Student: Which surface of the target, a MarR family transcriptional regulator from Actinomycetes, does this nanobody cover? Numbering runs sequentially along each chain, with no antibody scheme.

The target sequence is: MNGDAPTSLAVRLRQAEAAIRGRLLPVLVEHGLSMEHWRIVAVVDDHPGIGMSSVAAAAVVPAATLTRHMDKLVELGLVVRHVDPADRRRVVVALSPRGRDLAALLRAEERLAAHPAALEVTGADTHLQVTG

The starting nanobody is: QVQLVESGGGLVQAGGSLRLSCAASGAYSSLGVVTWFRQAPGKEREFVAAVNVRSGSSTYLPSVKGRFTISRDNAKNTVYLQMSSLKPEDTAVYYCGGLSYRSGIFSKKYDYWGQGTQVTVSS

Here is the predicted structure of the unmutated complex.
Amino acid sequence: MNGDAPTSLAVRLRQAEAAIRGRLLPVLVEHGLSMEHWRIVAVVDDHPGIGMSSVAAAAVVPAATLTRHMDKLVELGLVVRHVDPADRRRVVVALSPRGRDLAALLRAEERLAAHPAALEVTGADTHLQVTG
Amino acid sequence: QVQLVESGGGLVQAGGSLRLSCAASGAYSSLGVVTWFRQAPGKEREFVAAVNVRSGSSTYLPSVKGRFTISRDNAKNTVYLQMSSLKPEDTAVYYCGGLSYRSGIFSKKYDYWGQGTQVTVSS
């Protein structure tokens, strides 16, 4: 395979995901987690109190497997599940303190995995920059 | 909520070594990445090295890889840049920048900056 970016968007996105996985996997394996677990954790971190019914689509995981993944995350002490005080038919999730610490670590790892230019500051400019 | 202060710069002969420190005060626990940059006179600020302060993972500018080592000591809320085999082209003001762990992956804007420390390498 050549070193040039492929022309297919689908292939490029798959390659980008594989690169991120390579950087995150050592940490994930250490904690007994998969990329799917990380996507769930990241979504919950972004939306504390998100309803269980919304998580599968937001984290891009199959709905059929969400409960098993979430059960694992609760068992590991990373996620807390409870009934919404405002609507008892609604189950909501949030990260525990341990889950927030793990999320912080993994987000920082994603930042290092981004293209080196994403970590650079060009000149003395104060305008927004877009990473490649 | 985080303040960064660099120290350890100075004048050194080519081939010599220096250790820079980036001491953080305030909400150190909010940081995810600390990065060293440098800026030589008349040049743009350039990336030197970055560390994930939570995992210790690092990445380097290719021209300094093997000569510089970035590390962190979370007990002291400090990130170090150990510089070895210094060359005159390493002469610059060195700055540390901090990224919160919640900063977007596509953002190039650093949340916190130190004031800089001068490194001068004489030939």

Tutor: It lies mainly along a helix, covering target A104, L105, A108, E109, R111 and L112, and also reaches target D45. Its CDR loops do most of this, while its framework meets target L119 and V121. The structures and the changes in binding are all computational predictions, not measurements. Each trial modifies the best design so far, called the parent, and mutations always refer to the binder.

Student: What happens in the first trial, A50F+Y101F?

Tutor: The pair is predicted to be strongly deleterious. In the parent, A50 in CDR2 grazes target L112 and L119, and Y101 in CDR3 rests against target A104. The variant has no reliable pose, so its contacts are unknown. A phenyl ring may be too bulky at binder position 50, but either mutation could be responsible.

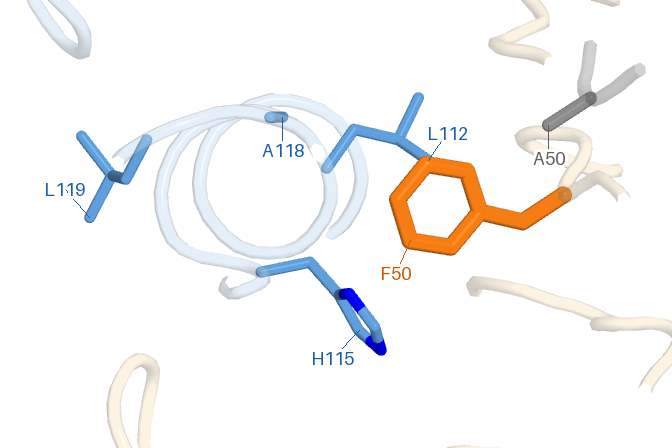
A50F is shown with target L112, H115, A118 and L119, with the old side chain gray, the new one orange and target residues blue. In every panel, a dashed line is a polar contact in that particular model; the discussion ignores those that don't recur across predictions.

Student: How about N52S+G104P?

Tutor: That variant is predicted to bind worse, and its placement is uncertain. Binder N52 in CDR2 hydrogen-bonds to target E109 and the backbone of target L105 while nestling against target A108 and L112. The backbone of binder G104, in CDR3, bonds to target R111. Serine may lack the reach of asparagine, and proline may distort the loop.

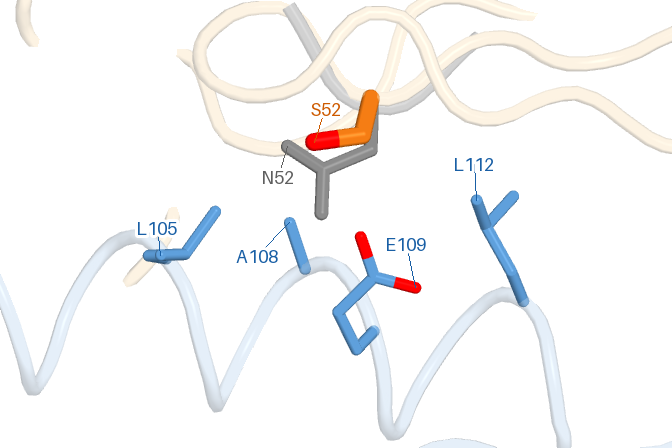
N52S is shown with target L105, A108, E109 and L112.

Student: And N52H+L99R?

Tutor: This is predicted to impair binding severely, leaving no dependable pose. Histidine can form hydrogen bonds, but its ring may not fit where the amide of binder N52 sits. Binder L99 in CDR3 lies against target R111, so arginine there could also bring like charges together.

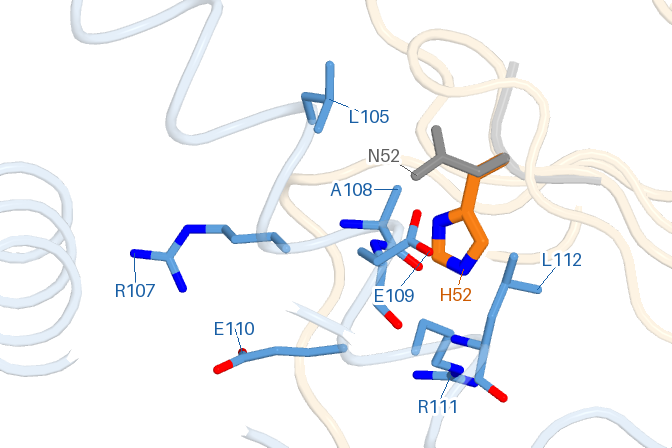
N52H is overlaid on the parent's pose, near target L105, A108, E109 and L112.

Student: What does S100G+G104S do to CDR3?

Tutor: It is predicted to be neutral, so the parent stays. Binder position 100 has no persistent target contact before or after. Binder S104 retains the backbone hydrogen bond to target R111, which suggests that this bond does not require glycine. Nearby, binder I105 loses its packing against target A114.

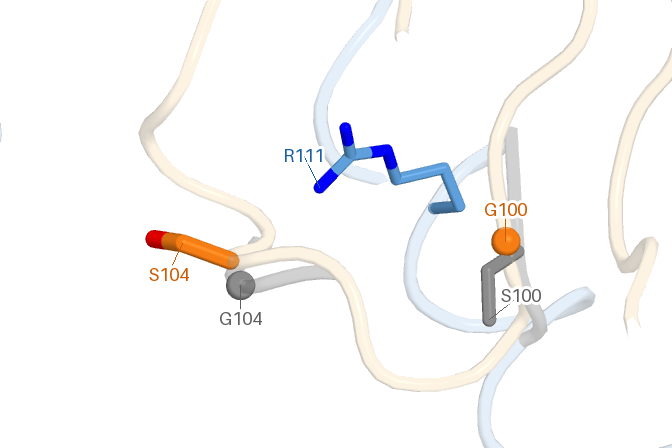
S100G+G104S is shown with target R111.

Student: How does N52Y+R102Q fare?

Tutor: It is predicted to bind far worse, and cannot be placed with confidence. Tyrosine puts a large ring where binder N52 fits against the helix. Glutamine removes the charge with which binder R102, in CDR3, forms a salt bridge to target D45. Both are plausible costs, and this trial cannot separate them.

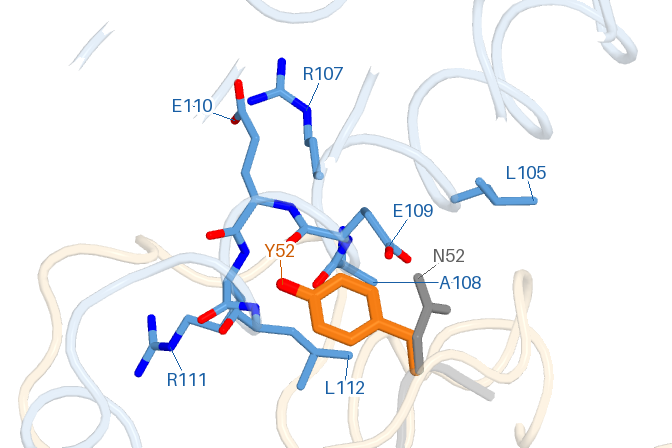
N52Y is overlaid on the parent's pose, near target L105, A108, E109 and L112.

Student: What about A50S+R54D?

Tutor: Together they are predicted to be highly deleterious. Binder R54 in CDR2 leans on target A104 and L105, a nonpolar patch that a short, charged aspartate probably suits poorly. Serine also adds polarity near target L112 and L119. Without a trustworthy pose, these remain inferences.

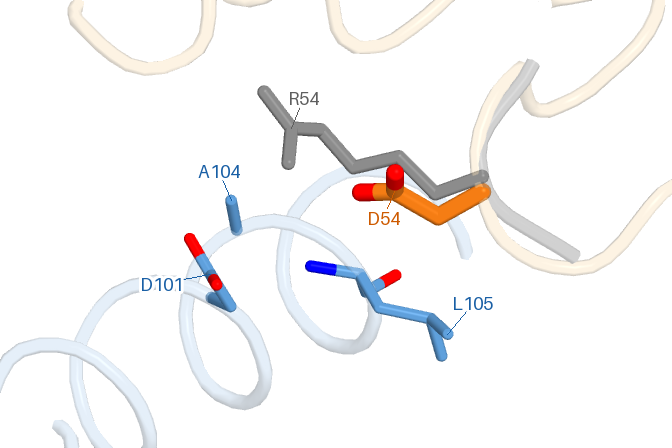
R54D is overlaid on the parent's pose, near target D101, A104 and L105.

Student: And V51I on its own?

Tutor: Binding is predicted to be essentially unchanged, and the mutation is not kept. Either side chain at this CDR2 position only skims target L112, so the extra carbon probably has little to engage. The pose moves, bringing binder framework residue F47 against target H115.

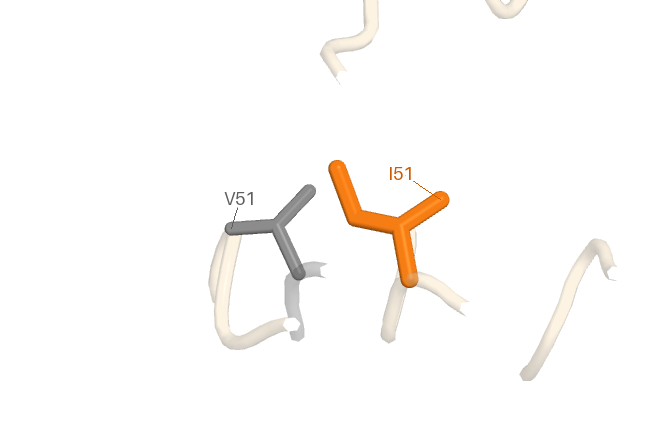
V51I is shown with no target residue close enough to draw.

Student: What comes of R54L+K109S?

Tutor: The pair is predicted to improve binding, and this becomes the parent. Binder L54 covers target A104 and L105 as arginine did, while binder position 109, in CDR3, has no stable contact either way. As the pose adjusts, binder R102 moves away from the like charge of target R107, and binder G104 loses its bond to target R111. Leucine may suit the nonpolar patch better, though neither mutation is tested alone.

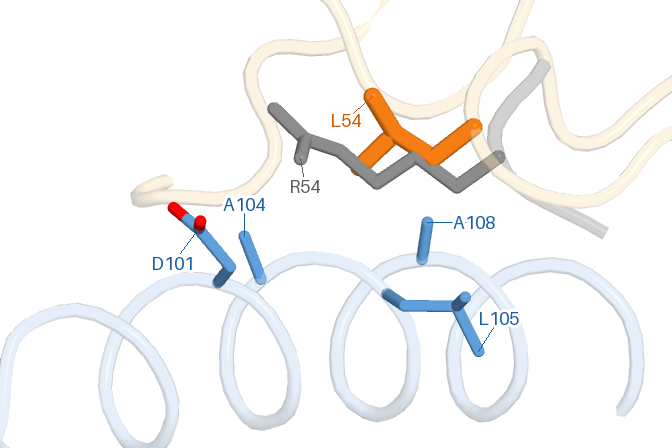
R54L is shown with target D101, A104, L105 and A108.

Student: On that parent, what does N52P+L99I do?

Tutor: It is predicted to impair binding greatly, and no credible pose emerges. Proline lacks the side-chain amide of binder N52 and constrains the backbone. Isoleucine stays hydrophobic but branches closer to the backbone, which could alter the fit against target R111.

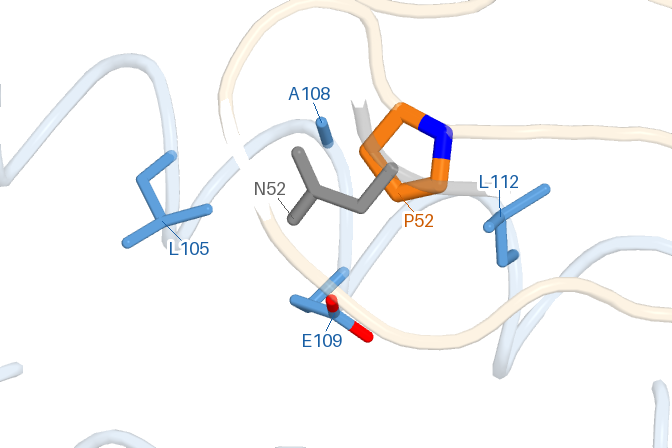
N52P is shown with target L105, A108, E109 and L112.

Student: What about Y101P+I105P?

Tutor: This pair is predicted to be beneficial, and both prolines join the parent. Binder P101 still meets target A104, though it lacks the backbone bond that Y101 has by now formed with target R111. Binder P105 brushes target R111 and A114, losing isoleucine's light touch on target E110. In the shifted pose, binder G104 regains its bond to target R111, and binder R102 again nears target R107. The prolines may stiffen CDR3 in a useful shape, but the contacts alone do not explain the gain.

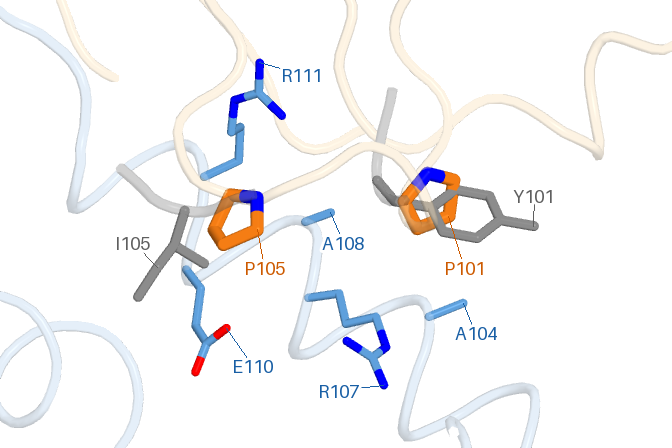
Y101P+I105P is shown with target A104, R107, A108, E110 and R111.

Student: How does A50M+L99R turn out?

Tutor: The variant is predicted to bind much worse, with its position unresolved. In the parent, A50 lightly touches target L112 and H115, and methionine may need more room than is available. Arginine at binder position 99 again risks repelling target R111.

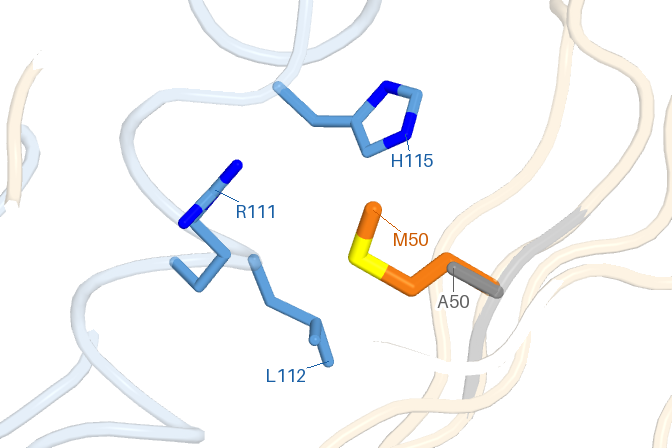
A50M is overlaid on the parent's pose, near target R111, L112 and H115.

Student: And N52I+K108M?

Tutor: It is predicted to be strongly deleterious, with no reliable structure to inspect. Binder K108 in CDR3 has no lasting target contact, whereas an isoleucine side chain cannot replace the hydrogen bonds from binder N52 to target L105 and E109. That points toward N52I without isolating it.

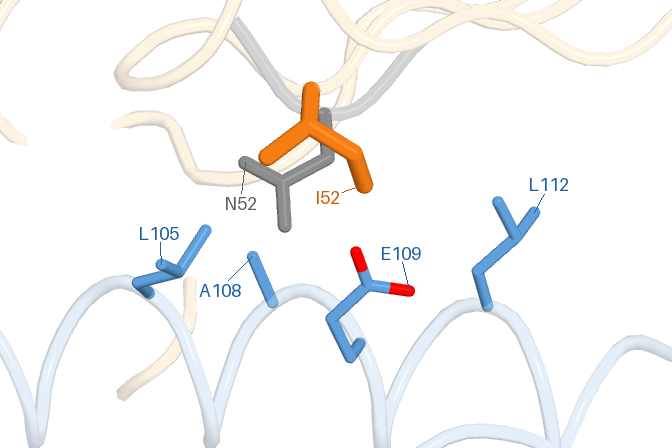
N52I is shown with target L105, A108, E109 and L112.

Student: What happens with S57K+S58E in CDR2?

Tutor: These are predicted to impair binding. Binder S57 hydrogen-bonds to target E109. Lysine makes a salt bridge there instead and bonds to the backbone of target R23, but also approaches that arginine's positive charge. Binder E58 loses the backbone bond that S58 makes to target R23. The pose shifts too: binder F47 and A50 gain some packing, but binder V33 parts from target R111, binder F47 from target H115, and binder N52 from target A108. The new salt bridge apparently does not repay those costs.

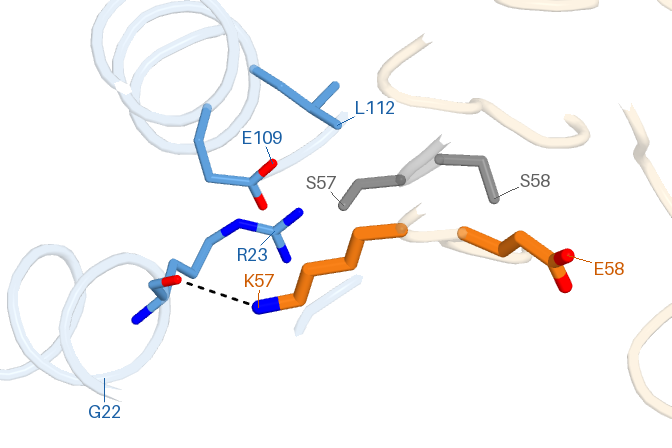
S57K+S58E is shown with target G22, R23, E109 and L112.

Student: What about N52L+L99Q?

Tutor: This design is predicted to bind far worse, and its pose is too uncertain to read. Leucine is close to asparagine in size, but its side chain cannot hydrogen-bond to target E109. Glutamine at binder position 99 may also pack less well than leucine along target R111.

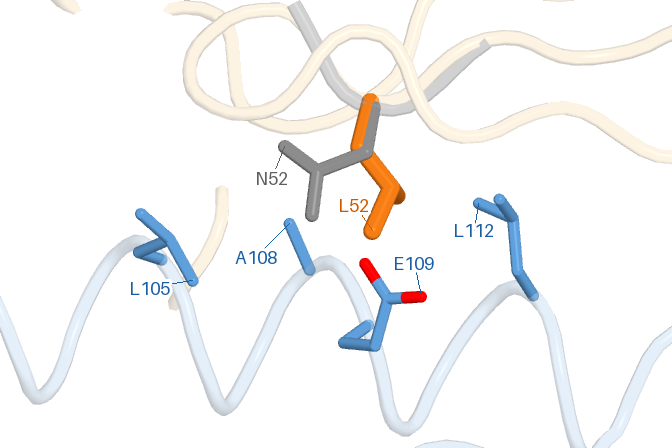
N52L is overlaid on the parent's pose, near target L105, A108, E109 and L112.

Student: How does T35I+S58T compare with the parent?

Tutor: It is predicted to be deleterious. In CDR1, binder I35 turns a glancing contact with target H115 into packing, and binder T58 keeps the backbone bond to target R23. With a change of pose, binder F47 meets target A117 and the backbone of binder S100 bonds to target R111, but binder N52 leaves target L112. That loss may matter, although the contacts give no clear explanation.

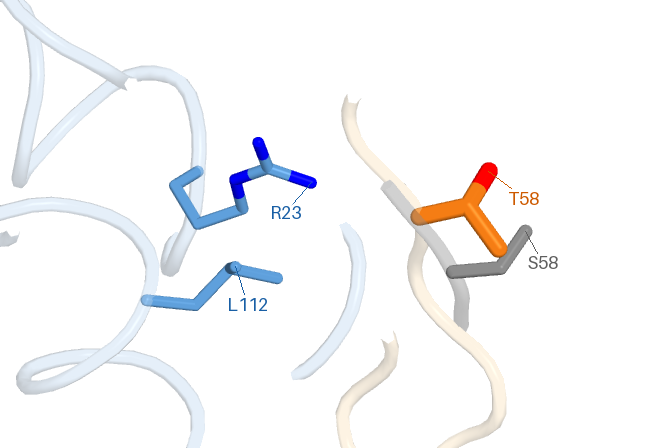
S58T is shown with target R23 and L112.

Student: What does S55H do?

Tutor: It is predicted to improve binding and is carried forward. Binder S55 in CDR2 touches target L105 and hydrogen-bonds to target E109. Histidine gives up that bond but stays against target L105, adding packing with target V27 and a hydrogen bond to target E30. Its longer reach appears to engage a neighboring helical stretch, while binder N52 and S57 still serve target E109.

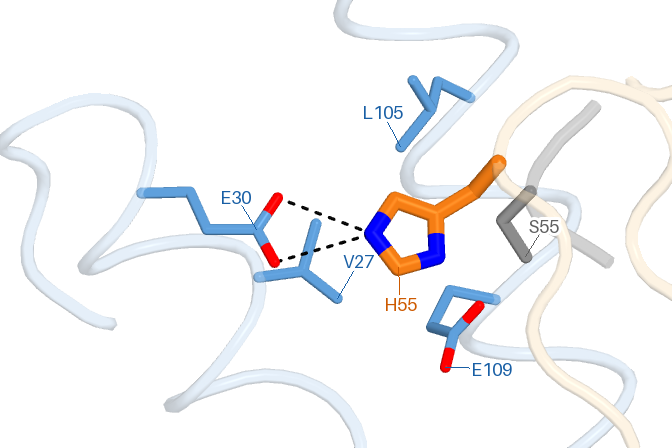
S55H is shown with target V27, E30, L105 and E109.

Student: And L54S?

Tutor: The variant is predicted to bind worse, so leucine stays. Binder L54 spans target A104 and L105, whereas serine, in a shifted pose, reaches only target L105. This single mutation suggests that covering the whole nonpolar patch matters.

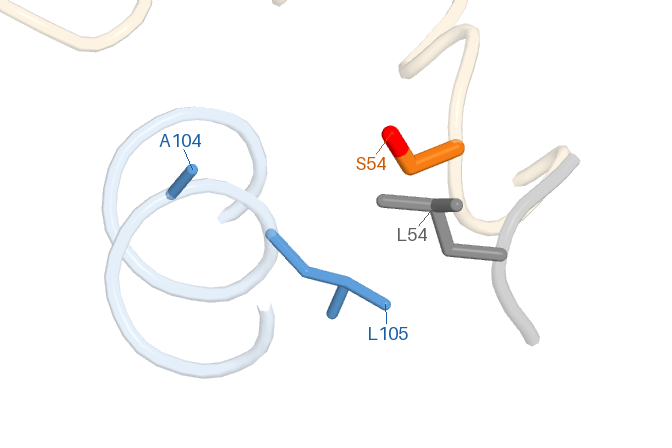
L54S is shown with target A104 and L105.

Student: Which design is best overall?

Tutor: The one carrying R54L+S55H+Y101P+I105P+K109S. It is predicted to bind far better than the start, and its interface is modelled with confidence.

Its sequence is: QVQLVESGGGLVQAGGSLRLSCAASGAYSSLGVVTWFRQAPGKEREFVAAVNVLHGSSTYLPSVKGRFTISRDNAKNTVYLQMSSLKPEDTAVYYCGGLSPRSGPFSKSYDYWGQGTQVTVSS

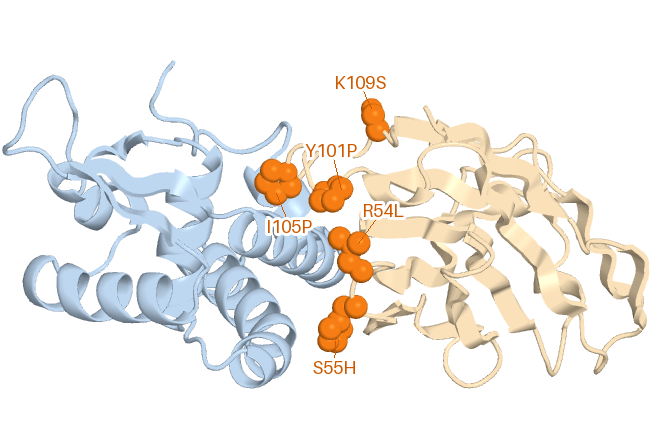
The final complex is shown with the target pale blue, the binder pale orange and side chains that differ from the start as orange spheres.

Student: So what does this target want from a binder?

Tutor: In CDR2, the predictions favor asparagine at 52, a compact amide that bonds to target L105 and E109 while fitting against target A108 and L112. Every replacement is predicted to impair binding, though each comes with another mutation. They also favor a hydrophobic leucine at binder 54 over target A104 and L105, histidine at binder 55 reaching target V27 and E30, and small serines at binder 57 and 58 for target E109 and R23.

In CDR3, they favor keeping binder L99 against target R111 and binder R102 paired with target D45. The prolines at binder 101 and 105 are favored as a pair, in a loop where the backbone of G104, P105 and S107 holds target R111.

They argue against short polar or acidic residues at binder 54. On the less certain evidence of paired mutations, they also discourage enlarging binder A50, replacing binder L99, or adding charges at binder 57 and 58. New contacts elsewhere do not seem to pay when binder N52 loses part of its fit against the helix.